Designing an antibody Fv against a FeoA-like domain

A surface of strands and loops poses a mixed chemical problem: a binder must cover nonpolar side chains while giving charges and backbone groups new partners for the water they lose. Here that surface belongs to a ferrous iron transporter FeoA-like domain-containing protein from Eubacteriales.

The target sequence is: MNPSSLNSLRVGQSARVSHIEAEPAMRRRLLDIGLIPGTRVTCTAVSPAGDPAAYLIRGAVIALRGRDAGGVYLGDALWD

The starting antibody Fv is: VH: QVQLVQSGAEVKKPGASVKVSCKASGYTFTDRNINWMRQAPGQGLEWMGWIDPDVAYKTYADKFQGRVTFTLDTSISTAYMELSRLRSDDTAVYYCARFGSLYSSGNALDIWGQGTLVTVSS VL: DVVMTQSPLSLPVTLGQPASISCRSSQSFAGNPRSTSLHWYLQKPGQSPQLLIYEISNRFSGVPDRFSGSGSGTDFTLKISRVEAEDVGVYYCMQNLQLPMTFGQGTKLEIK

Predicted complex (target, then binder):
């Protein structure tokens, strides 16, 4: 598990996106849903099986599977 | 000196509502999501839900859905929990608590308010 | 809902002796990418709960090293190597692997 990636963000925690490391088509899709550098995301729920998880992104709740969320890296500096 | 300071004890009659405040200090209020728990006398802890103070996104535990409302006043760094249609078995100490940060690598509740006793009796 | 079951519920201990508290979950944490979402709290008499151990085994700031946590799957343990008078209170485990987050029933530690 990569503690700096979106798929490791715990239920109820918030963090900011640092960057995306994914294949071009997936990278575009992740950017289109709002996962751009600086965006605050919150993990709102995780399915009973542990995947997918739901994330609050720019006011919308969006489900992502771990394989997609794993390419979204979180900033290591939080402003608190 | 991170603190969550709650409003004082309340006595209510069945059917009434209560609104408990939770004022944050020592950190940026909108950075951490705020949870509400309660503890009936001599009993364990029960989670009621949490609110994201940045965007006012709320999650309520199913047991309280329809009776509990979380609100905010970000200008004074304060979260509120209102519980309506009170019953005698709502008598409990109510707590607010915030989630930990990414630095701590957990979704533990790292800072708790001091608690607010709500007594519901006829 | 994930049910957390603690044992024992009452734990009388002689000062200076070790203590161990078990917490068992109704659902396994194994295979979950957030599998360390298990935490321990101490509620001292007359006080609000305070965080003791987060993510199974990490001591929160200011917590003495006589406290340790371990476990995986469905079984988790909090240990106190040498009980002191200040350790009296009710210990709760909590899972936040999935909503609703749930607490164990509590273990009341007392000095006998």
């Amino acid at each position: 598990m990569n503690p700096s990636s979106l798929n490791s963000l715990r239920v109820g925690q918030s963090a900011r996106v640092s960057h995306i490391e994914a294949e071009p088509a997936m990278r575009r899709r992740l950017l289109d849903i709002g996962l751009i550098p600086g965006t605050r995301v919150t993990c709102t729920a995780v399915s009973p099986a542990g995947d997918p998880a739901a994330y609050l992104i720019r006011g919308a709740v969006i489900a992502l599977r771990g394989r997609d969320a794993g390419g979204v890296y979180l900033g290591d500096a939080l402003w608190d | 000196q991170v603190q969550l300071v709650q409003s004082g004890a309340e006595v209510k009659k069945p059917g009434a509502s209560v609104k408990v405040s939770c004022k944050a200090s020592g950190y940026t209020f909108t950075d951490r999501n705020i949870n509400w728990m309660r503890q009936a006398p001599g009993q364990g802890l029960e989670w009621m839900g949490w609110i994201d103070p940045d965007v006012a996104y709320k999650t309520y535990a199913d047991k309280f859905q329809g009776r509990v409302t979380f609100t905010l006043d970000t200008s004074i760094s304060t979260a509120y929990m209102e519980l309506s249609r009170l019953r005698s078995d709502d008598t409990a100490v109510y707590y607010c608590a915030r989630f930990g940060s990414l630095y701590s690598s957990g979704n533990a509740l790292d800072i708790w308010g001091q608690g607010t006793l709500v007594t519901v009796s006829s | 809902d994930v049910v957390m079951t603690q044992s024992p519920l009452s734990l009388p201990v002689t000062l200076g002796q070790p203590a161990s508290i078990s917490c068992r979950s109704s659902q396994s944490f194994a295979g979950n990418p957030r599998s360390t979402s298990l935490h321990w709290y101490l509620q001292k008499p007359g006080q609000s709960p305070q965080l003791l151990i987060y993510e199974i085994s990490n001591r929160f700031s200011g917590v003495p090293d006589r406290f340790s946590g371990s476990g995986s799957g469905t079984d988790f343990t909090l240990k106190i190597s040498r009980v002191e008078a200040e350790d009296v209170g009710v210990y709760y485990c909590m899972q936040n692997l999935q909503l609703p987050m749930t607490f164990g029933q509590g273990t009341k530690l007392e000095i006998k």

Numbering is sequential along each chain, with no antibody scheme applied. Every structure and outcome here is a prediction model's reading of the interface, and none is measured in a lab. Each design alters the running best, initially the starting Fv, and its replacements carry forward only if it takes that place.

Heavy-chain G100→N / light-chain Q98→V is expected to hurt. The glycine grazes target Q13, whereas the asparagine finds no lasting partner, and position 98 stays only loosely near target V46. Contacts even appear elsewhere, so the interface does not explain the decline.

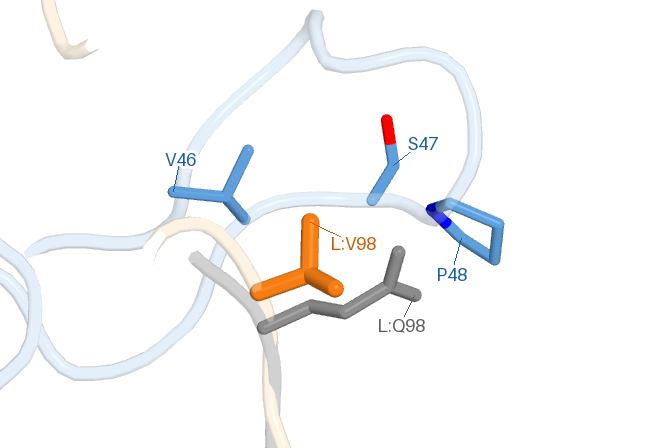
Light-chain Q98→V is shown with the old side chain gray, the new one orange and target V46, S47 and P48 blue. These views use one predicted model apiece and draw its polar contacts as dashes; the description keeps to bonds found in a majority of the models.

Heavy-chain Y103→L / N107→M is far less likely to bind, by the model. The tyrosine rests against target D76 and A77, while the asparagine lies along target R10 and hydrogen-bonds to the V11 backbone. Methionine's side chain cannot donate such a bond, a possible cause, but the model cannot place this design reliably.

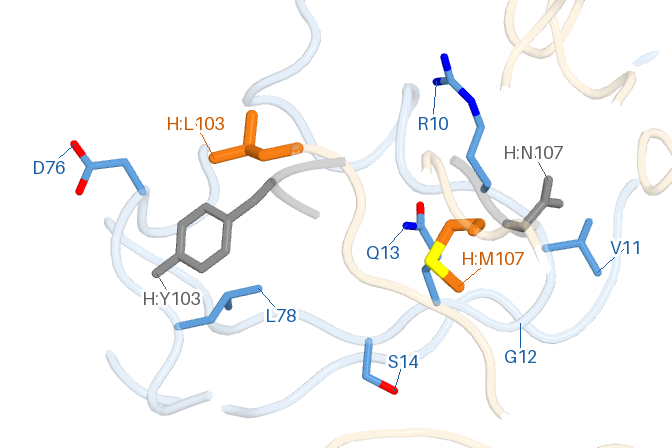
Heavy-chain Y103→L / N107→M is laid onto the earlier pose, with target R10, V11 and D76.

Heavy-chain L102→V / Y103→S / G106→Q with light-chain R34→S is expected to hurt. The arginine hydrogen-bonds to target Y55 and the backbone of N7 and L9, whereas serine merely brushes target R10. The smaller residues at 102 and 103 also give up packing. Together these losses probably outweigh the glutamine's added contacts with target R10 and Q13.

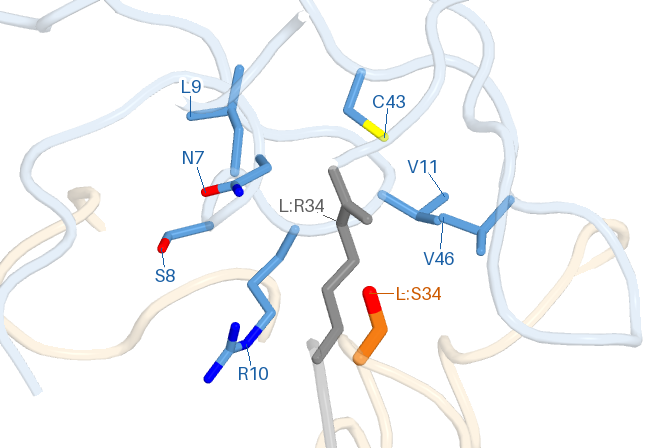
Light-chain R34→S appears with target N7, L9, R10 and V46.

Heavy-chain D54→E / Y103→I leaves predicted binding about unchanged. Glutamate keeps the salt bridge to target R40 and adds one to R16, while isoleucine trades target D76 and A77 for N2 and D80. Preserving the charge and exchanging one patch for another seems to be tolerated.

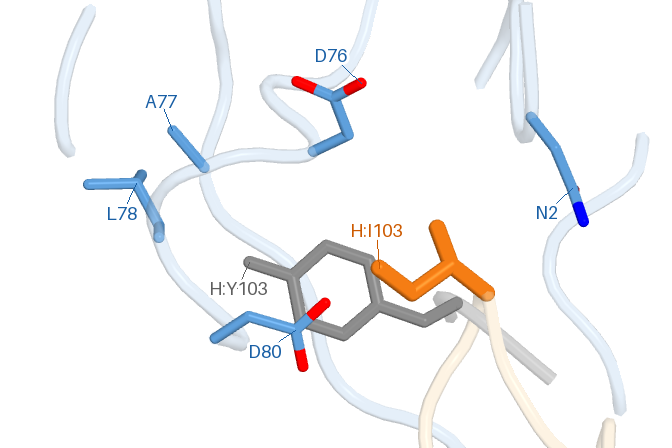
Heavy-chain Y103→I is drawn with target N2, D76, A77 and D80.

Heavy-chain S101→T / light-chain L97→R is expected to make little difference. Threonine keeps the backbone hydrogen bond to target Q13 and leans on L78 and W79, and arginine bonds to the target P48 backbone. Light-chain R34 loses its packing against target L9, which may offset these gains.

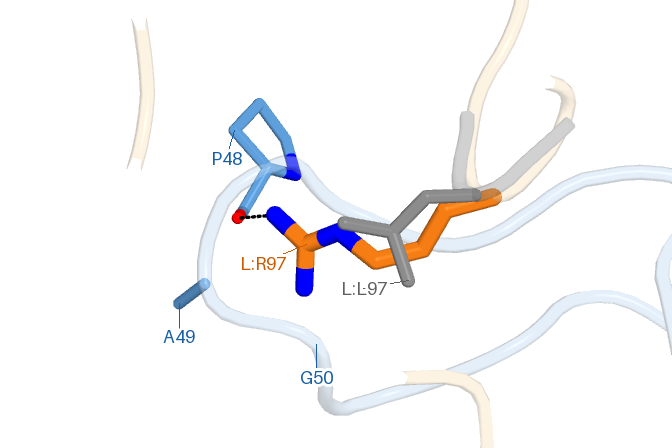
Light-chain L97→R appears beside target P48, A49 and G50.

With heavy-chain G100→R / light-chain R34→L, binding is much less likely, by the model, and no dependable arrangement emerges. Leucine cannot reproduce the R34 hydrogen bonds to target N7, L9 and Y55. An arginine replacing the glycine beside target Q13 could also crowd the interface.

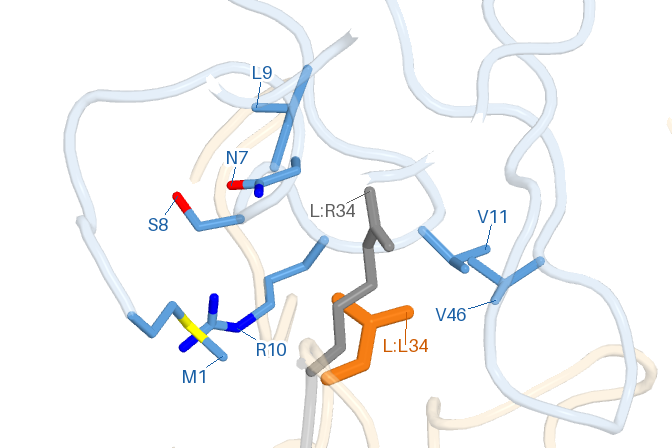
Light-chain R34→L is laid onto the earlier pose, with target N7, L9 and R10.

Heavy-chain D52→N / light-chain P33→H is expected to help and becomes the running best. In CDR-H2, asparagine gives up the salt bridge to target R40, keeps the hydrogen bond to T42 and settles against L56. Heavy-chain D31 now pairs with R40, so removing a charge may relieve a crowd of acids. The histidine only grazes target N7, though its contribution cannot be separated.

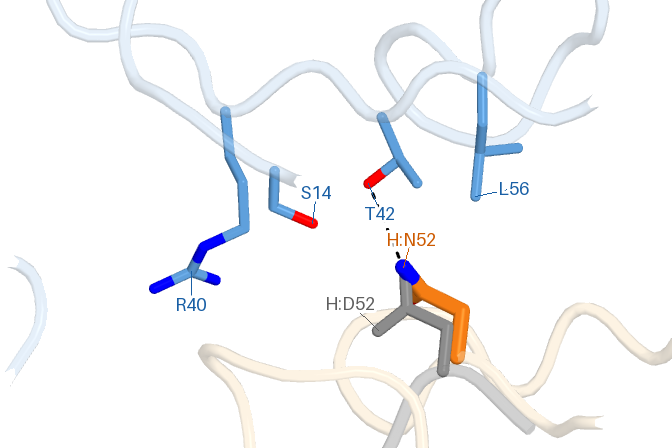
Heavy-chain D52→N is shown with target R40, T42 and L56.

Heavy-chain N33→K / light-chain Q98→V is expected to hurt badly. The asparagine sits lightly by target G12 and T42, where a long, charged lysine may not fit. Valine's side chain cannot supply the glutamine's hydrogen bond to the target S47 backbone. Without a trustworthy modelled complex, both explanations remain tentative.

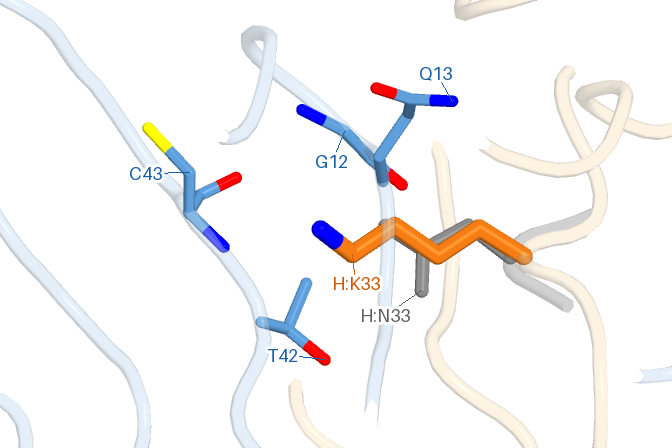
Heavy-chain N33→K is laid onto the earlier pose, with target G12 and T42.

By the model, heavy-chain F99→H / Y103→W is more likely to bind, making it the running best. Both CDR-H3 rings keep their partners, target G12 and D76 respectively. The benefit may be indirect, since light-chain H33 gains packing against target M1 and hydrogen bonds with N7 and R10.

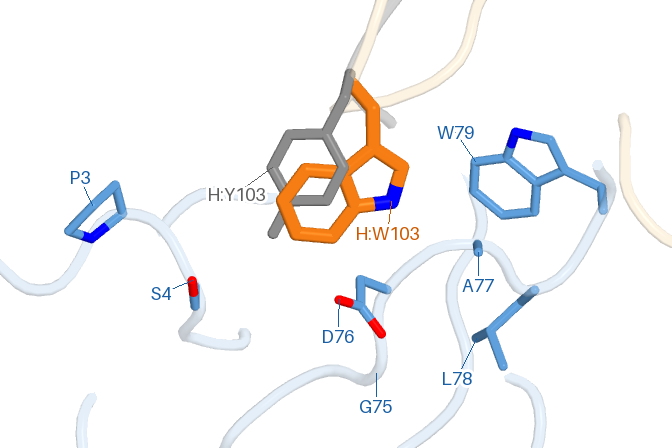
Heavy-chain Y103→W appears with target G75, D76 and A77.

Heavy-chain R32→H / L102→P / W103→L with light-chain H33→P is expected to hurt. Position 102 shifts from target S8 and L74 to Q13, and neighboring heavy-chain S101 loses its backbone bond to Q13, perhaps because proline constrains the loop. The light-chain proline also drops the histidine's contacts with target M1 and N7.

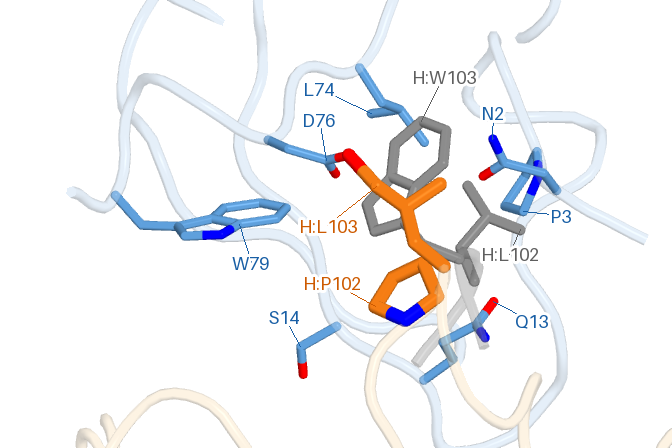
Heavy-chain L102→P / W103→L is drawn with target N2, Q13, L74 and D76.

Heavy-chain S101→N / W103→D is about as likely to bind as the running best, by the model. Position 101 exchanges a hydrogen bond with target Q13 for one with the L78 backbone, and position 103 moves from target D76 to W79. The trades appear roughly even.

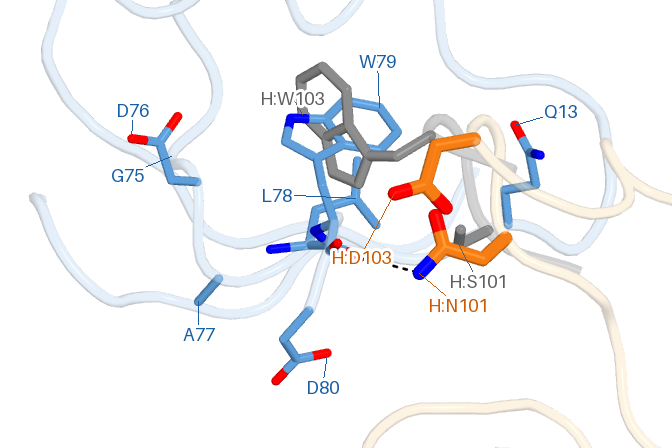
Heavy-chain S101→N / W103→D appears with target Q13, D76, L78 and W79.

Heavy-chain D31→W / V55→Y makes binding less likely, by the model. Tryptophan spreads over target R40, W79 and D80, and tyrosine adds target R58 to the valine's L56 and G59. The broader packing apparently fails to repay the loss of the aspartate's salt bridge to R40.

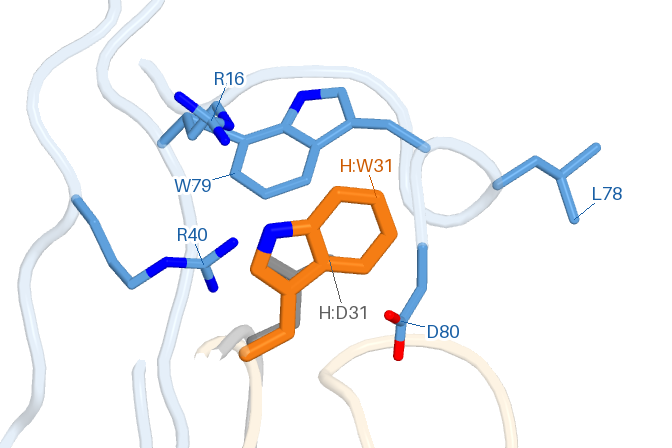
Heavy-chain D31→W is shown with target R40, W79 and D80.

Heavy-chain R32→K / D54→L / S101→I / N107→S is expected to hurt greatly. Lysine gains a salt bridge to target D80, but leucine loses one to R40, and positions 101 and 107 lose hydrogen bonds to target Q13 and V11 respectively. Leucine and serine still touch the target, suggesting that covering polar groups is a poor substitute for pairing with them.

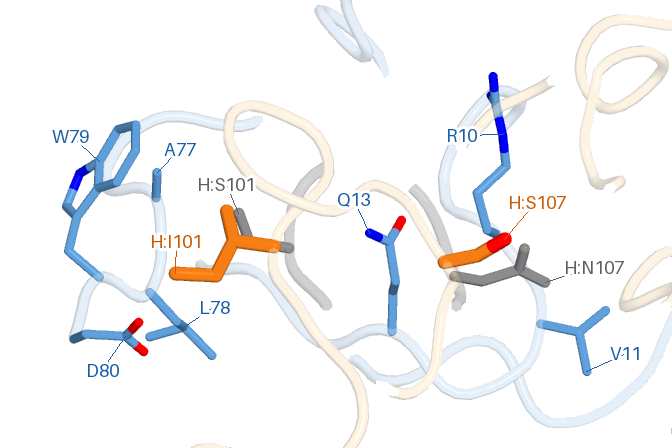
Heavy-chain S101→I / N107→S appears with target R10, V11, Q13 and W79.

Heavy-chain T30→Q / D31→T / W50→Q with light-chain Q98→H is far less likely to bind, by the model. Target R40 loses a hydrogen bond from position 30 and a salt bridge from 31. The tryptophan's cover over target V11, G12 and T44 disappears, and histidine swaps a bond to the target V46 backbone for contact with P48. Any of these could contribute.

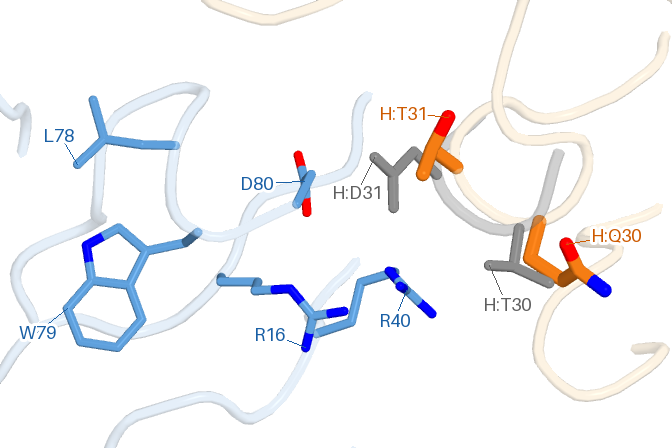
Heavy-chain T30→Q / D31→T is drawn with target R40, W79 and D80.

Heavy-chain N33→T / N52→Q / L102→Q with light-chain R34→I is expected to hurt severely. Isoleucine retains none of the arginine's network around target N7, L9 and Y55, and position 102 loosens from target S8 and L74. New hydrogen bonds from positions 33 and 52 to target G12 and S14 seem insufficient compensation.

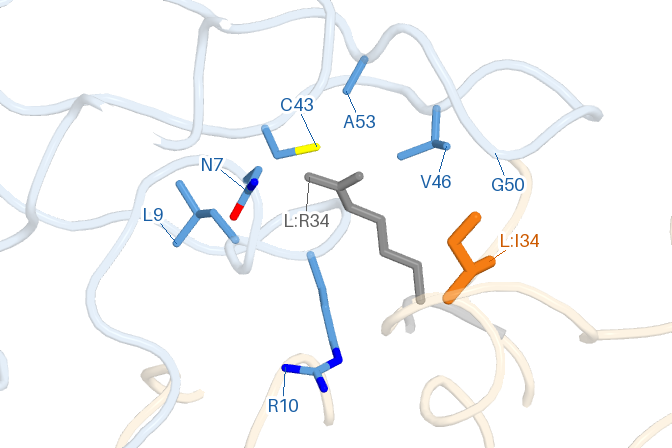
Light-chain R34→I appears with target N7, L9, R10 and V46.

Heavy-chain L102→G / W103→D with light-chain N32→G / S35→N is expected to help and takes over as the running best. Both glycines shed packing, and position 35 remains without a partner. Aspartate leaves target D76 and hydrogen-bonds to the backbone of M1 and N2, while heavy-chain R32 and S104 engage target D80. The earlier W103→D design was neutral, so a flexible neighboring glycine may be what lets aspartate reach the target's amino terminus.

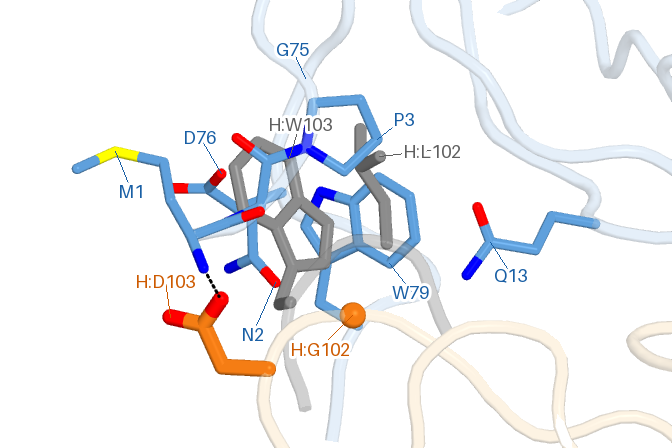
Heavy-chain L102→G / W103→D is shown with target M1, N2 and D76.

By the model, heavy-chain N52→D / S101→G with light-chain G31→A / L99→T is much less likely to bind. Aspartate reclaims target R40 but releases T42 and L56, and heavy-chain D31 loses its bridge, again suggesting competition among acids. Glycine forfeits a hydrogen bond to target D80, and threonine trades packing against target V11 for a bond to the T44 backbone.

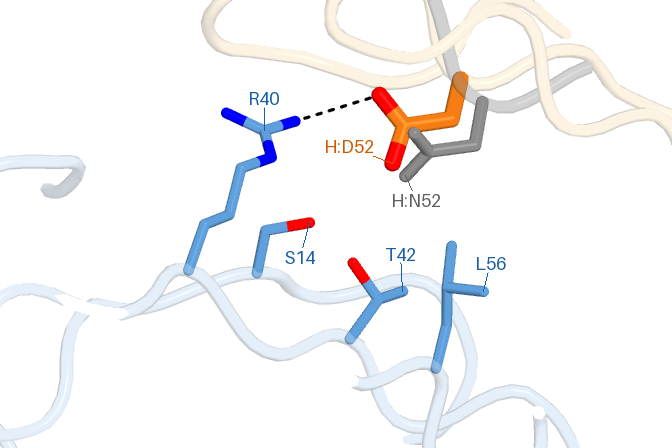
Heavy-chain N52→D appears with target R40, T42 and L56.

Heavy-chain D54→N / S101→A / N107→Y with light-chain L97→V is expected to hurt greatly. The Fv adopts a different pose, with position 54 moving from target R40 to S8, and position 107 from target R10, V11 and Q13 to S18, H19 and Y73. Lost charge pairing and the tyrosine's bulk may disfavor the original fit.

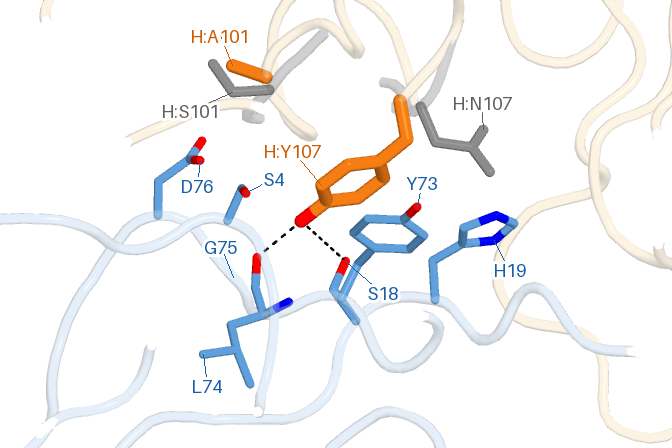
Heavy-chain S101→A / N107→Y is shown with target S18, H19 and Y73, the old binder laid onto the new pose.

The overall best carries heavy-chain D52→N / F99→H / L102→G / Y103→D and light-chain N32→G / P33→H / S35→N. By the model, it is far more likely to bind than the starting Fv, and its interface is predicted with confidence.

Its sequence is: VH: QVQLVQSGAEVKKPGASVKVSCKASGYTFTDRNINWMRQAPGQGLEWMGWINPDVAYKTYADKFQGRVTFTLDTSISTAYMELSRLRSDDTAVYYCARHGSGDSSGNALDIWGQGTLVTVSS VL: DVVMTQSPLSLPVTLGQPASISCRSSQSFAGGHRNTSLHWYLQKPGQSPQLLIYEISNRFSGVPDRFSGSGSGTDFTLKISRVEAEDVGVYYCMQNLQLPMTFGQGTKLEIK

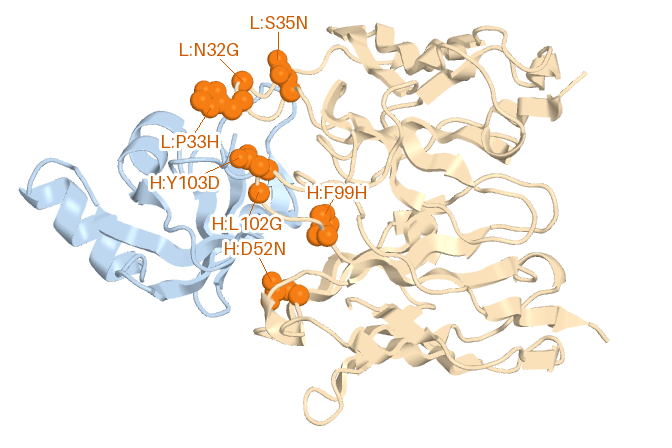
The final complex shows the target pale blue, the binder pale orange and side chains differing from the start as orange spheres.

The predictions favor specific polar partners around a packed center. Target R40 suits acids at heavy-chain 31 and 54 with a neutral asparagine at 52. The target's backbone from N7 to V11 suits hydrogen-bond donors, namely light-chain R34 and heavy-chain N107. Heavy-chain W50, V55 and Y57 and light-chain L99 provide aromatic and aliphatic cover over target V11, G12, T44 and L56. Heavy-chain 103 is more permissive, with aspartate beside G102 reaching the target's amino terminus in the best design.

The predictions disfavor removing those donors, replacing the R40 partners with nonpolar groups, and giving up heavy-chain W50. Added contacts alone are a poor guide to improvement. Because every design combines replacements, each of these preferences remains an inference.